Tuning an antibody Fv against a DUF4440 protein

The starting design is an antibody Fv set against a DUF4440 domain-containing protein from Burkholderiaceae, with both VH and VL at the interface. All structures are computed, and effects on binding are judged by a model rather than measured. Numbering is sequential along each chain.

Target: MNEADVQQEVIRLEQARCRALIEADIGSLEKLVSDDVVHVHANGKTDDKAAYLSMVEKQIRFLEASRQELDVRVYGDAAIATGRLDQVIELKQTAQRINMHVMTTQVWVKRDAIWQQVSQSQCQIGGFDLDTQLVGNPRH

Starting design: VH: EVQLVESGGGLVQPGGSLRLSCAASGFTVGSAIMHWVRQAPGKGLEWVASIIAILGYGYYADSVKGRFTISADTSKNTAYLQMNSLRAEDTAVYYCARSQHLSLLYWGQGTLVTVSS VL: DIQMTQSPSSLSASVGDRVTITCRASQRVRGNLVLAWYQQKPGKAPKLLIYSNDKRASGVPSRFSGSRSGTDFTLTISSLQPEDFATYYCQQIDKYFIITFGQGTKVEIK

In silico complex, binder last:
Amino acid sequence: MNEADVQQEVIRLEQARCRALIEADIGSLEKLVSDDVVHVHANGKTDDKAAYLSMVEKQIRFLEASRQELDVRVYGDAAIATGRLDQVIELKQTAQRINMHVMTTQVWVKRDAIWQQVSQSQCQIGGFDLDTQLVGNPRH
Amino acid sequence: EVQLVESGGGLVQPGGSLRLSCAASGFTVGSAIMHWVRQAPGKGLEWVASIIAILGYGYYADSVKGRFTISADTSKNTAYLQMNSLRAEDTAVYYCARSQHLSLLYWGQGTLVTVSS
Amino acid sequence: DIQMTQSPSSLSASVGDRVTITCRASQRVRGNLVLAWYQQKPGKAPKLLIYSNDKRASGVPSRFSGSRSGTDFTLTISSLQPEDFATYYCQQIDKYFIITFGQGTKVEIK
Repeated sequence: MNEADVQQEVIRLEQARCRALIEADIGSLEKLVSDDVVHVHANGKTDDKAAYLSMVEKQIRFLEASRQELDVRVYGDAAIATGRLDQVIELKQTAQRINMHVMTTQVWVKRDAIWQQVSQSQCQIGGFDLDTQLVGNPRH
Repeated sequence: EVQLVESGGGLVQPGGSLRLSCAASGFTVGSAIMHWVRQAPGKGLEWVASIIAILGYGYYADSVKGRFTISADTSKNTAYLQMNSLRAEDTAVYYCARSQHLSLLYWGQGTLVTVSS
Repeated sequence: DIQMTQSPSSLSASVGDRVTITCRASQRVRGNLVLAWYQQKPGKAPKLLIYSNDKRASGVPSRFSGSRSGTDFTLTISSLQPEDFATYYCQQIDKYFIITFGQGTKVEIK
């Protein structure tokens, strides 16, 4: 697999991860992230795989997760993906919504012909903001 | 039933430190925005700090920035307020609260902090 | 920062009176202002009465109502009851997580 093929594969996998967040598809997330994954939040908080999956399953609903551009650099069986990620989350117990804008750096590693995410770190682009729109009706 | 129980208040000298705890039950702190609000004796309500607990992002009133730190330990279902460099004007009852619908729906009973020589 | 100016600072009223308390935001809204009203009795934590400008919290009697006109927000008690003698606070939260309370209005028995 040449470098361009790896770049496209990693982009496709990251798009699948974003879709799985929105769909709360834990089964797909379990395949996309490695058992040794480390997710670093913009404040330095780290989550292992179990904490990451639990967050998606039990605590946060992802309403949006989108990539504008993703720059992928290939180093053998490792790839580093850097780019902007825009997310809208809803806290499940309170229905409060937060707009999140981050720059991410991810590491993907190929093991046994399978690419998985082993690391993601986030850096805030400005402040996050709270959705203060008055809700007249439930979402359709 | 949602309950919030503050603890850790007391008498402290100016320049001292104190850590307040807010033990939560009936909901998961990691799925909430948690707040500290204080009320000096005979005075009104003053917001102190808020945290998006699952993400760990804290927000502070200008009067406490650089001196106070809000945090959460989701494994203990508890929020904290670390107060350093305390001043006499920090004397107040400190309430823990949880927001819903962008409002403070659940409140604890409060814990008194007295900063005095 | 948005300042919340609450008026009056105190009032005296009789059981059965209609009471109106006003809260004014210091600047024109940059998006939606979200206002809440709280009741507080001596020695007690505040209790949420109104959220999202005009919605009653669960268990709050229908005599309490909230309304908005521009940057002016109003809490109305249509027929004051003995248990309504308390201090009332407005509160806003902006999209940058800043929370501001009004100074309070003490409602006293006449």

In CDR-H2, VH I52, I54 and L55 rest against the target's I98, M55, I60 and M100, while VH Y57 lies along A42, N43 and F128. CDR-H1 meets target L91 and Q93, and CDR-H3 reaches Q96. VL addresses a target loop, from D129 to Q133. Each mutant is built on and compared with the parent sequence, the best design up to that point.

On the matter of VH G30->A with VL D94->A, predicted binding suffers. Both positions are peripheral: VH 30 grazes target Q59 either way, and VL 94 stays near T132 while leaving L130. Nearby, VH Y57 loses its hydrogen bond to the target's A42 backbone and VH Y59 gains one to that of F128. These shifts don't clearly explain the decline.

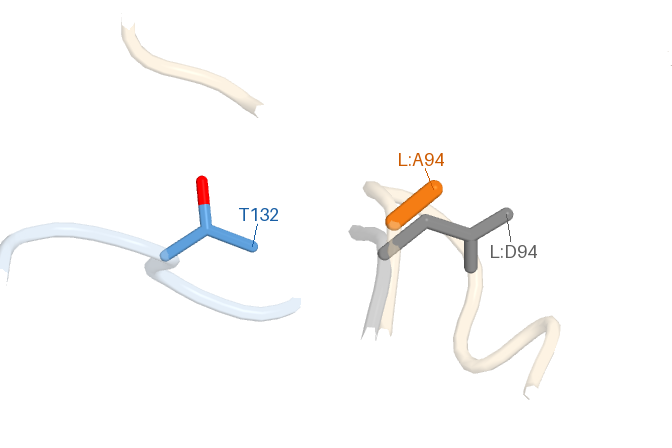
VL D94->A near target T132, with the old side chain gray, the new one orange and target residues blue. These views use one predicted model apiece and draw its polar contacts as dashes; the description keeps to bonds found in a majority of the models.

As a result of VH Y57->Q, VH H101->T and VL V34->H, predicted affinity is essentially neither gained nor lost. The glutamine gives up target A42 and N43 but keeps F128 and hydrogen-bonds to Q124. VH T101 makes a backbone bond with target T94, and VL H34 bonds to the backbone of T132 and L134. The new polar contacts may simply offset what is surrendered.

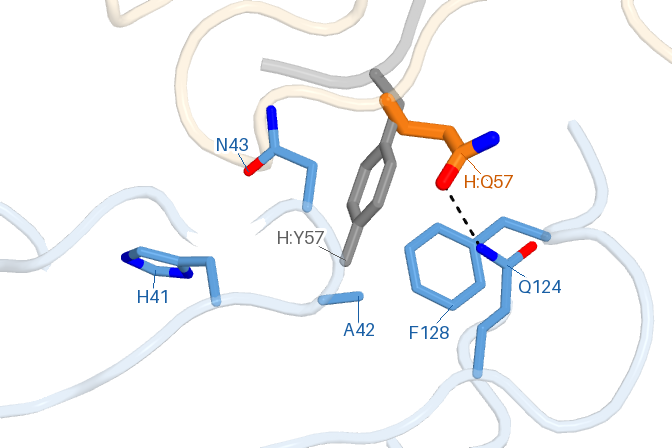
VH Y57->Q with target A42, N43, Q124 and F128.

It would seem that VH L55->S with VH Q100->H leaves predicted affinity far lower. The model can no longer place the Fv reliably. VH L55 lies against target M100 in the parent, and a small, polar serine would cover that greasy side chain poorly. VH Q100 only skirts target Q93, T94 and Q96, but its replacement could matter too.

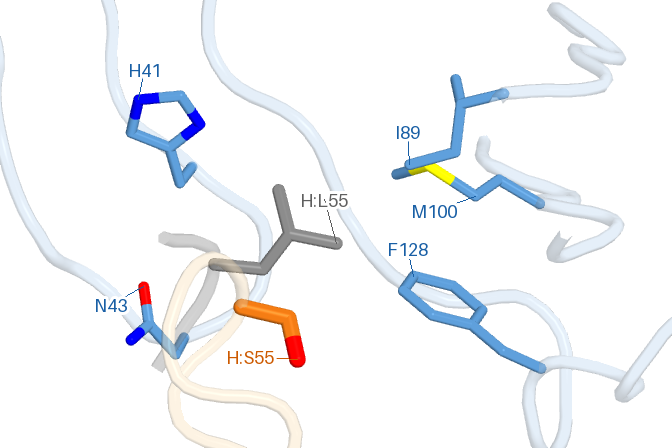
VH L55->S with target H41, N43, I89, M100 and F128.

Let's talk about VH L102->Y with VL N32->G. The pair makes little difference to predicted binding. The tyrosine keeps leucine's contacts with target Q96 and L130 and adds hydrogen bonds to the backbone of R97 and D131. The glycine drops asparagine's bonds to target T132 and Q133, so a gain and a loss may be cancelling.

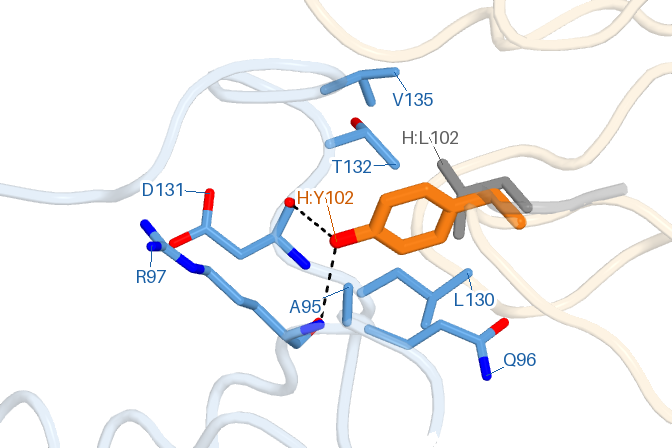
VH L102->Y with target Q96, R97, L130, D131 and V135.

With VH I33->Y and VH H101->L, modelled binding suffers. The larger residue at VH 33 leaves target L91 for Q96 and L130, and VH S99 loses its hydrogen bond to Q96, perhaps crowded out by the ring. VH L101 reaches target T94 and V135 much as threonine did in an earlier, neutral mutant, which casts some suspicion on the tyrosine.

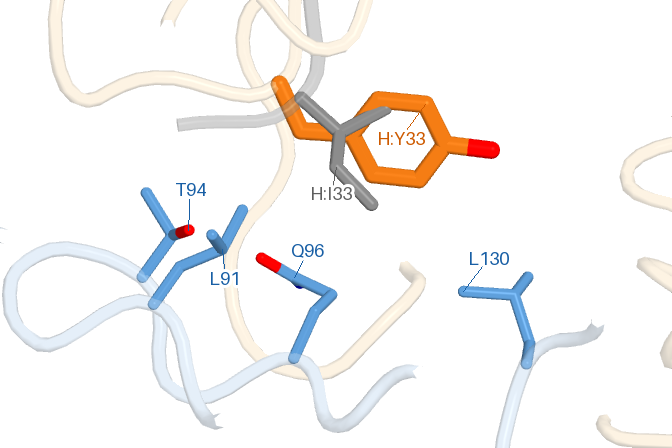
VH I33->Y with target L91, T94, Q96 and L130.

As a result of VL N53->V and VL F97->N, predicted affinity is lost. VL 53 has no lasting contact with the target in either form. VL F97, however, spans target I98, D129 and L130, and asparagine keeps only L130. Its new hydrogen bond to the F128 backbone is probably poor payment for a broad nonpolar surface.

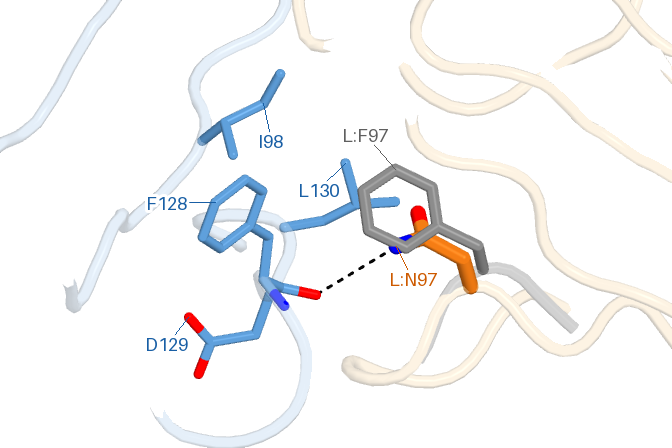
VL F97->N with target I98, F128, D129 and L130.

It would seem that VH L55->K with VH Y57->H leaves expected affinity much lower. No dependable pose emerges. Lysine would bring a charge to where leucine meets target M100, and histidine replaces the ring lying along A42, N43 and F128. Since the glutamine mutant tolerated losing that tyrosine, the lysine is the likelier culprit.

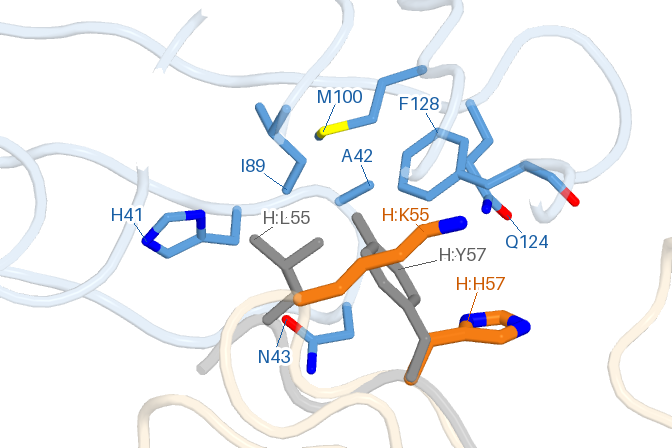
VH Y57->H and L55->K, laid onto the earlier design's pose, with target A42, N43, M100 and F128.

Let's talk about VH I52->L with VL F97->M. Together they badly hurt predicted binding, conservative as they look. VH L52 keeps target I98 and adds L91, but VL M97 holds only L130, letting go of I98 and D129. A flexible methionine may be unable to stand in for a flat ring, though the altered branching at VH 52 could also contribute.

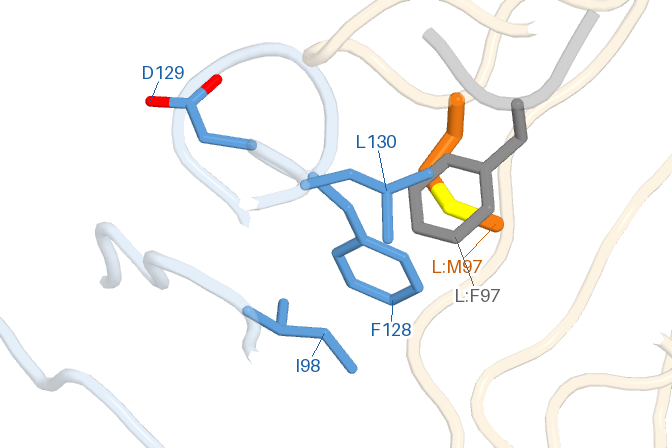
VL F97->M with target I98, F128, D129 and L130.

On the matter of VH A32->P, VH Y57->G and VL K95->R, predicted binding suffers greatly. The arginine forms a salt bridge with target D129 and the proline meets Q93, but the glycine loses A42 and F128 and only brushes N43. VH S31, I33 and S99 also lose contacts. Proline restricts a backbone and glycine loosens it, so either could be unsettling its loop.

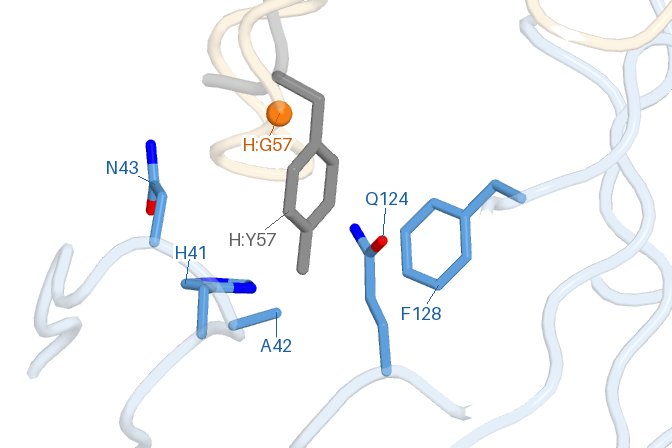
VH Y57->G with target A42, N43 and F128.

As a result of VH L55->F and VL D94->Y, computed affinity is lost. The phenylalanine keeps target M100 and extends to H41, I60 and I89, a chemically reasonable fit. VL Y94 hardly engages the target, and its neighbor VL K95 loses a backbone hydrogen bond with L130. The cost may lie there, or the ring at VH 55 may be too bulky.

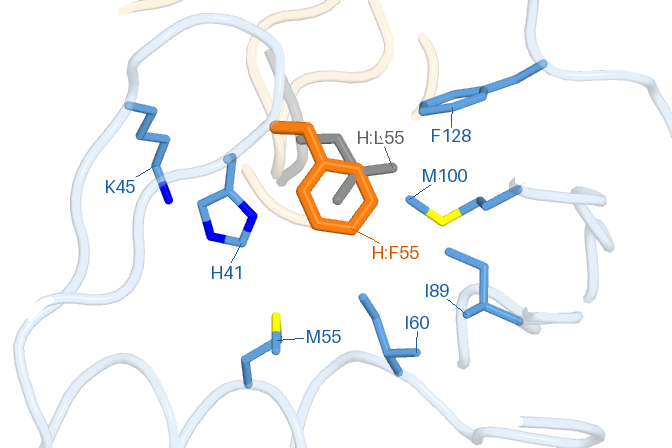
VH L55->F with target H41, I60, I89 and M100.

It would seem that VH S31->D with VL F97->V leaves predicted affinity lower. The aspartate stays against target Q93 and adds a hydrogen bond to Q59, but the short valine reaches only L130. VH T28, Y57 and S99 lose hydrogen bonds as well. Once again, a decline accompanies VL 97 losing touch with target I98 and D129.

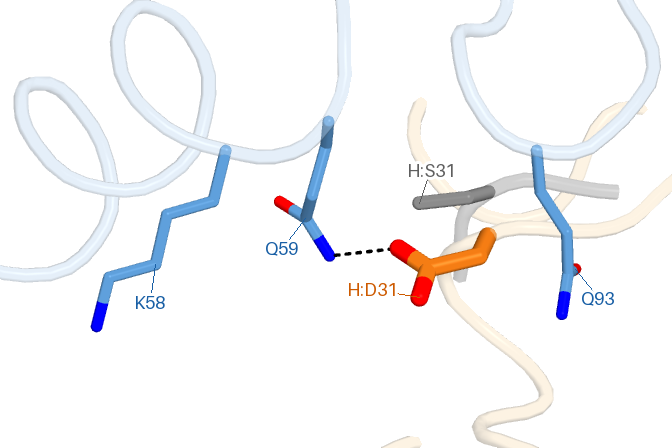
VH S31->D with target K58, Q59 and Q93.

Let's talk about VH Q100->H with VL F97->K. This mutant hurts predicted binding severely, and the model finds no convincing placement. Lysine might suit target D129, but it is a poor partner for I98 and L130. VH H100 also appeared in an earlier mutant that lost its pose, so it can't be cleared.

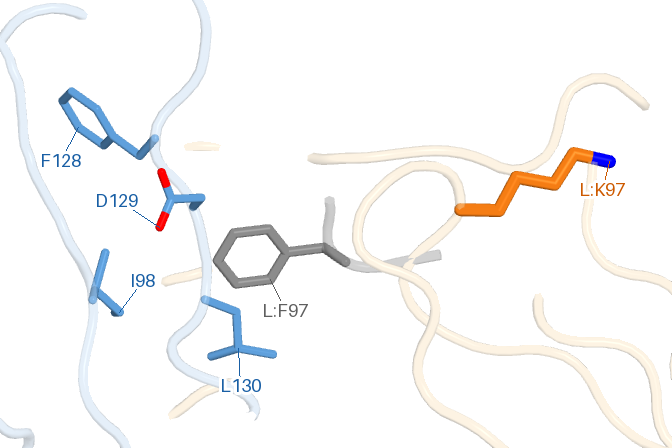
VL F97->K, laid onto the earlier design's pose, with target I98, F128, D129 and L130.

With VH S99->W and VH L102->K, predicted binding suffers. Tryptophan retains a hydrogen bond to target Q96 and leans against it. Lysine forms a salt bridge with D131 but abandons leucine's contacts with Q96, L130 and T132. An exposed charge pair may be worth less than that nonpolar cover.

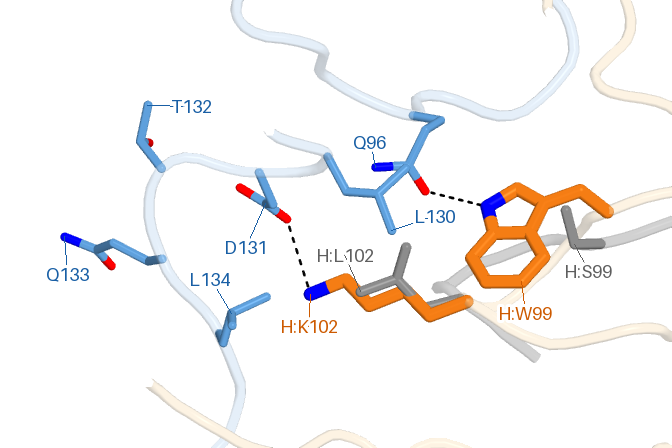
VH L102->K and S99->W with target Q96, L130, D131 and T132.

As a result of VH A32->V and VH Y57->A, predicted affinity is gained. Valine sits against target Q93 and T94, where alanine made only glancing contact with L91 and T94. VH A57 gives up A42 and N43 but still touches F128, and VH L55 now reaches I98. Better filling at VH 32 may help, and a single methyl seems sufficient at VH 57. Both substitutions enter the parent sequence.

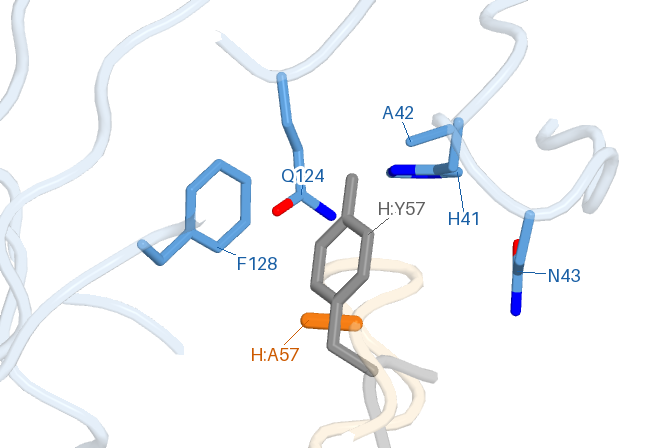
VH Y57->A with target A42, N43 and F128.

It would seem that VH I54->V with VH G58->E leaves predicted affinity higher. The smaller valine preserves isoleucine's contacts with target M55, Q59 and I60. Glutamate, where glycine made no consistent contact, lies against target N43 and hydrogen-bonds to it. Re-engaging that amide is a plausible source of the gain, though neither substitution is tested alone. Both carry forward.

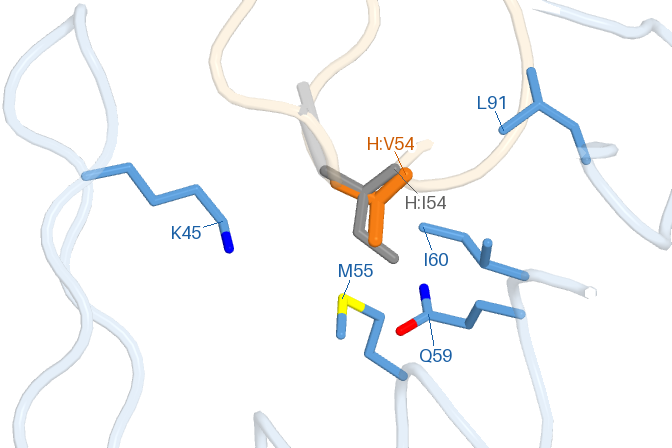
VH I54->V with target M55, Q59 and I60.

Let's talk about VH F27->V, VH A53->D and VL V34->M. The trio helps predicted binding. VH 27 remains at the fringe of target Q93. VH D53 settles against target K45, which alanine only grazed, and the opposite charges may attract even without a modelled salt bridge. VL 34 moves from target V135 to L134, a suitable partner for methionine. All three join the parent sequence, sharing the credit.

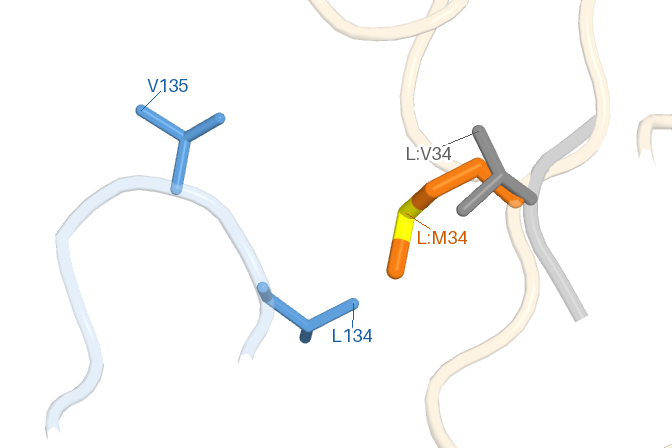
VL V34->M with target L134 and V135.

On the matter of VH E58->K with VH L102->I, predicted binding suffers sharply. Lysine loses glutamate's hydrogen bond to target N43 and scarcely reaches it. Isoleucine, branched closer to the backbone, keeps target L130 but loses Q96. Either loss could matter, and the parent sequence stands.

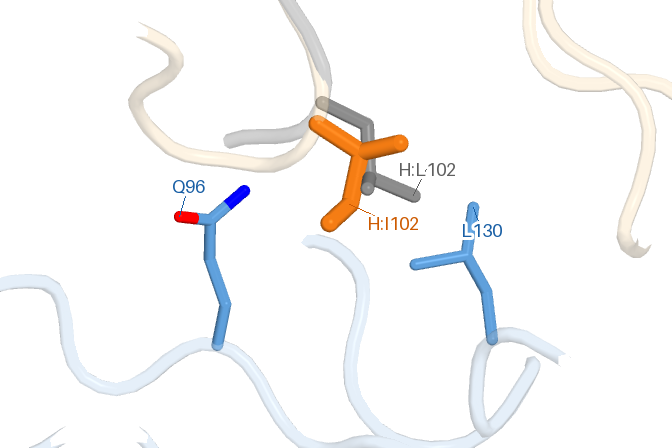
VH L102->I with target Q96 and L130.

The best design overall carries VH F27->V, A32->V, A53->D, I54->V, Y57->A and G58->E, plus VL V34->M. Its modelled interface is confident, and it is predicted to bind far better than the starting design.

Final design: VH: EVQLVESGGGLVQPGGSLRLSCAASGVTVGSVIMHWVRQAPGKGLEWVASIIDVLGAEYYADSVKGRFTISADTSKNTAYLQMNSLRAEDTAVYYCARSQHLSLLYWGQGTLVTVSS VL: DIQMTQSPSSLSASVGDRVTITCRASQRVRGNLMLAWYQQKPGKAPKLLIYSNDKRASGVPSRFSGSRSGTDFTLTISSLQPEDFATYYCQQIDKYFIITFGQGTKVEIK

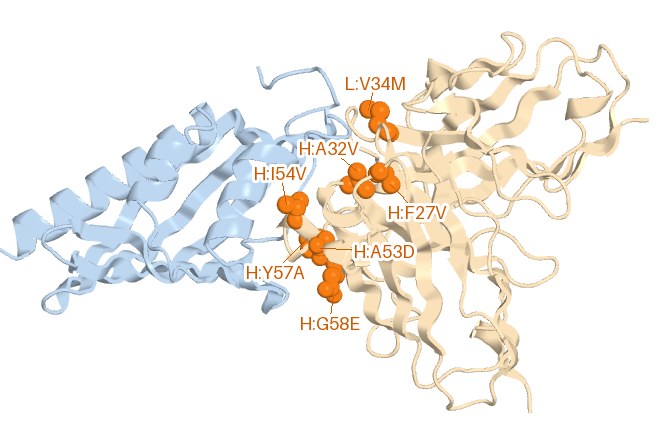
The final complex, with the target pale blue, the binder pale orange and side chains that differ from the start as orange spheres.

What does this target want? Because substitutions always came in groups, each preference is an inference. The predictions favor a nonpolar core: leucine at VH 55 against target I89, I98, M100 and F128, and phenylalanine at VL 97 across I98, F128, D129 and L130. Every mutant replacing either fares worse. VH 102 does best spanning target Q96 and L130, as leucine and tyrosine do.

Around that core, the predictions favor compact side chains, with valine at VH 32 by target Q93 and T94, valine at VH 54 by M55 and I60, and alanine at VH 57 by F128. Acidic residues suit VH 53 and 58, facing target K45 and N43, and methionine suits VL 34 beside L134. They disfavor mutants with serine or lysine in the core, histidine at VH 100, or proline at VH 32 paired with glycine at VH 57, as well as trading nonpolar contact for a lone salt bridge.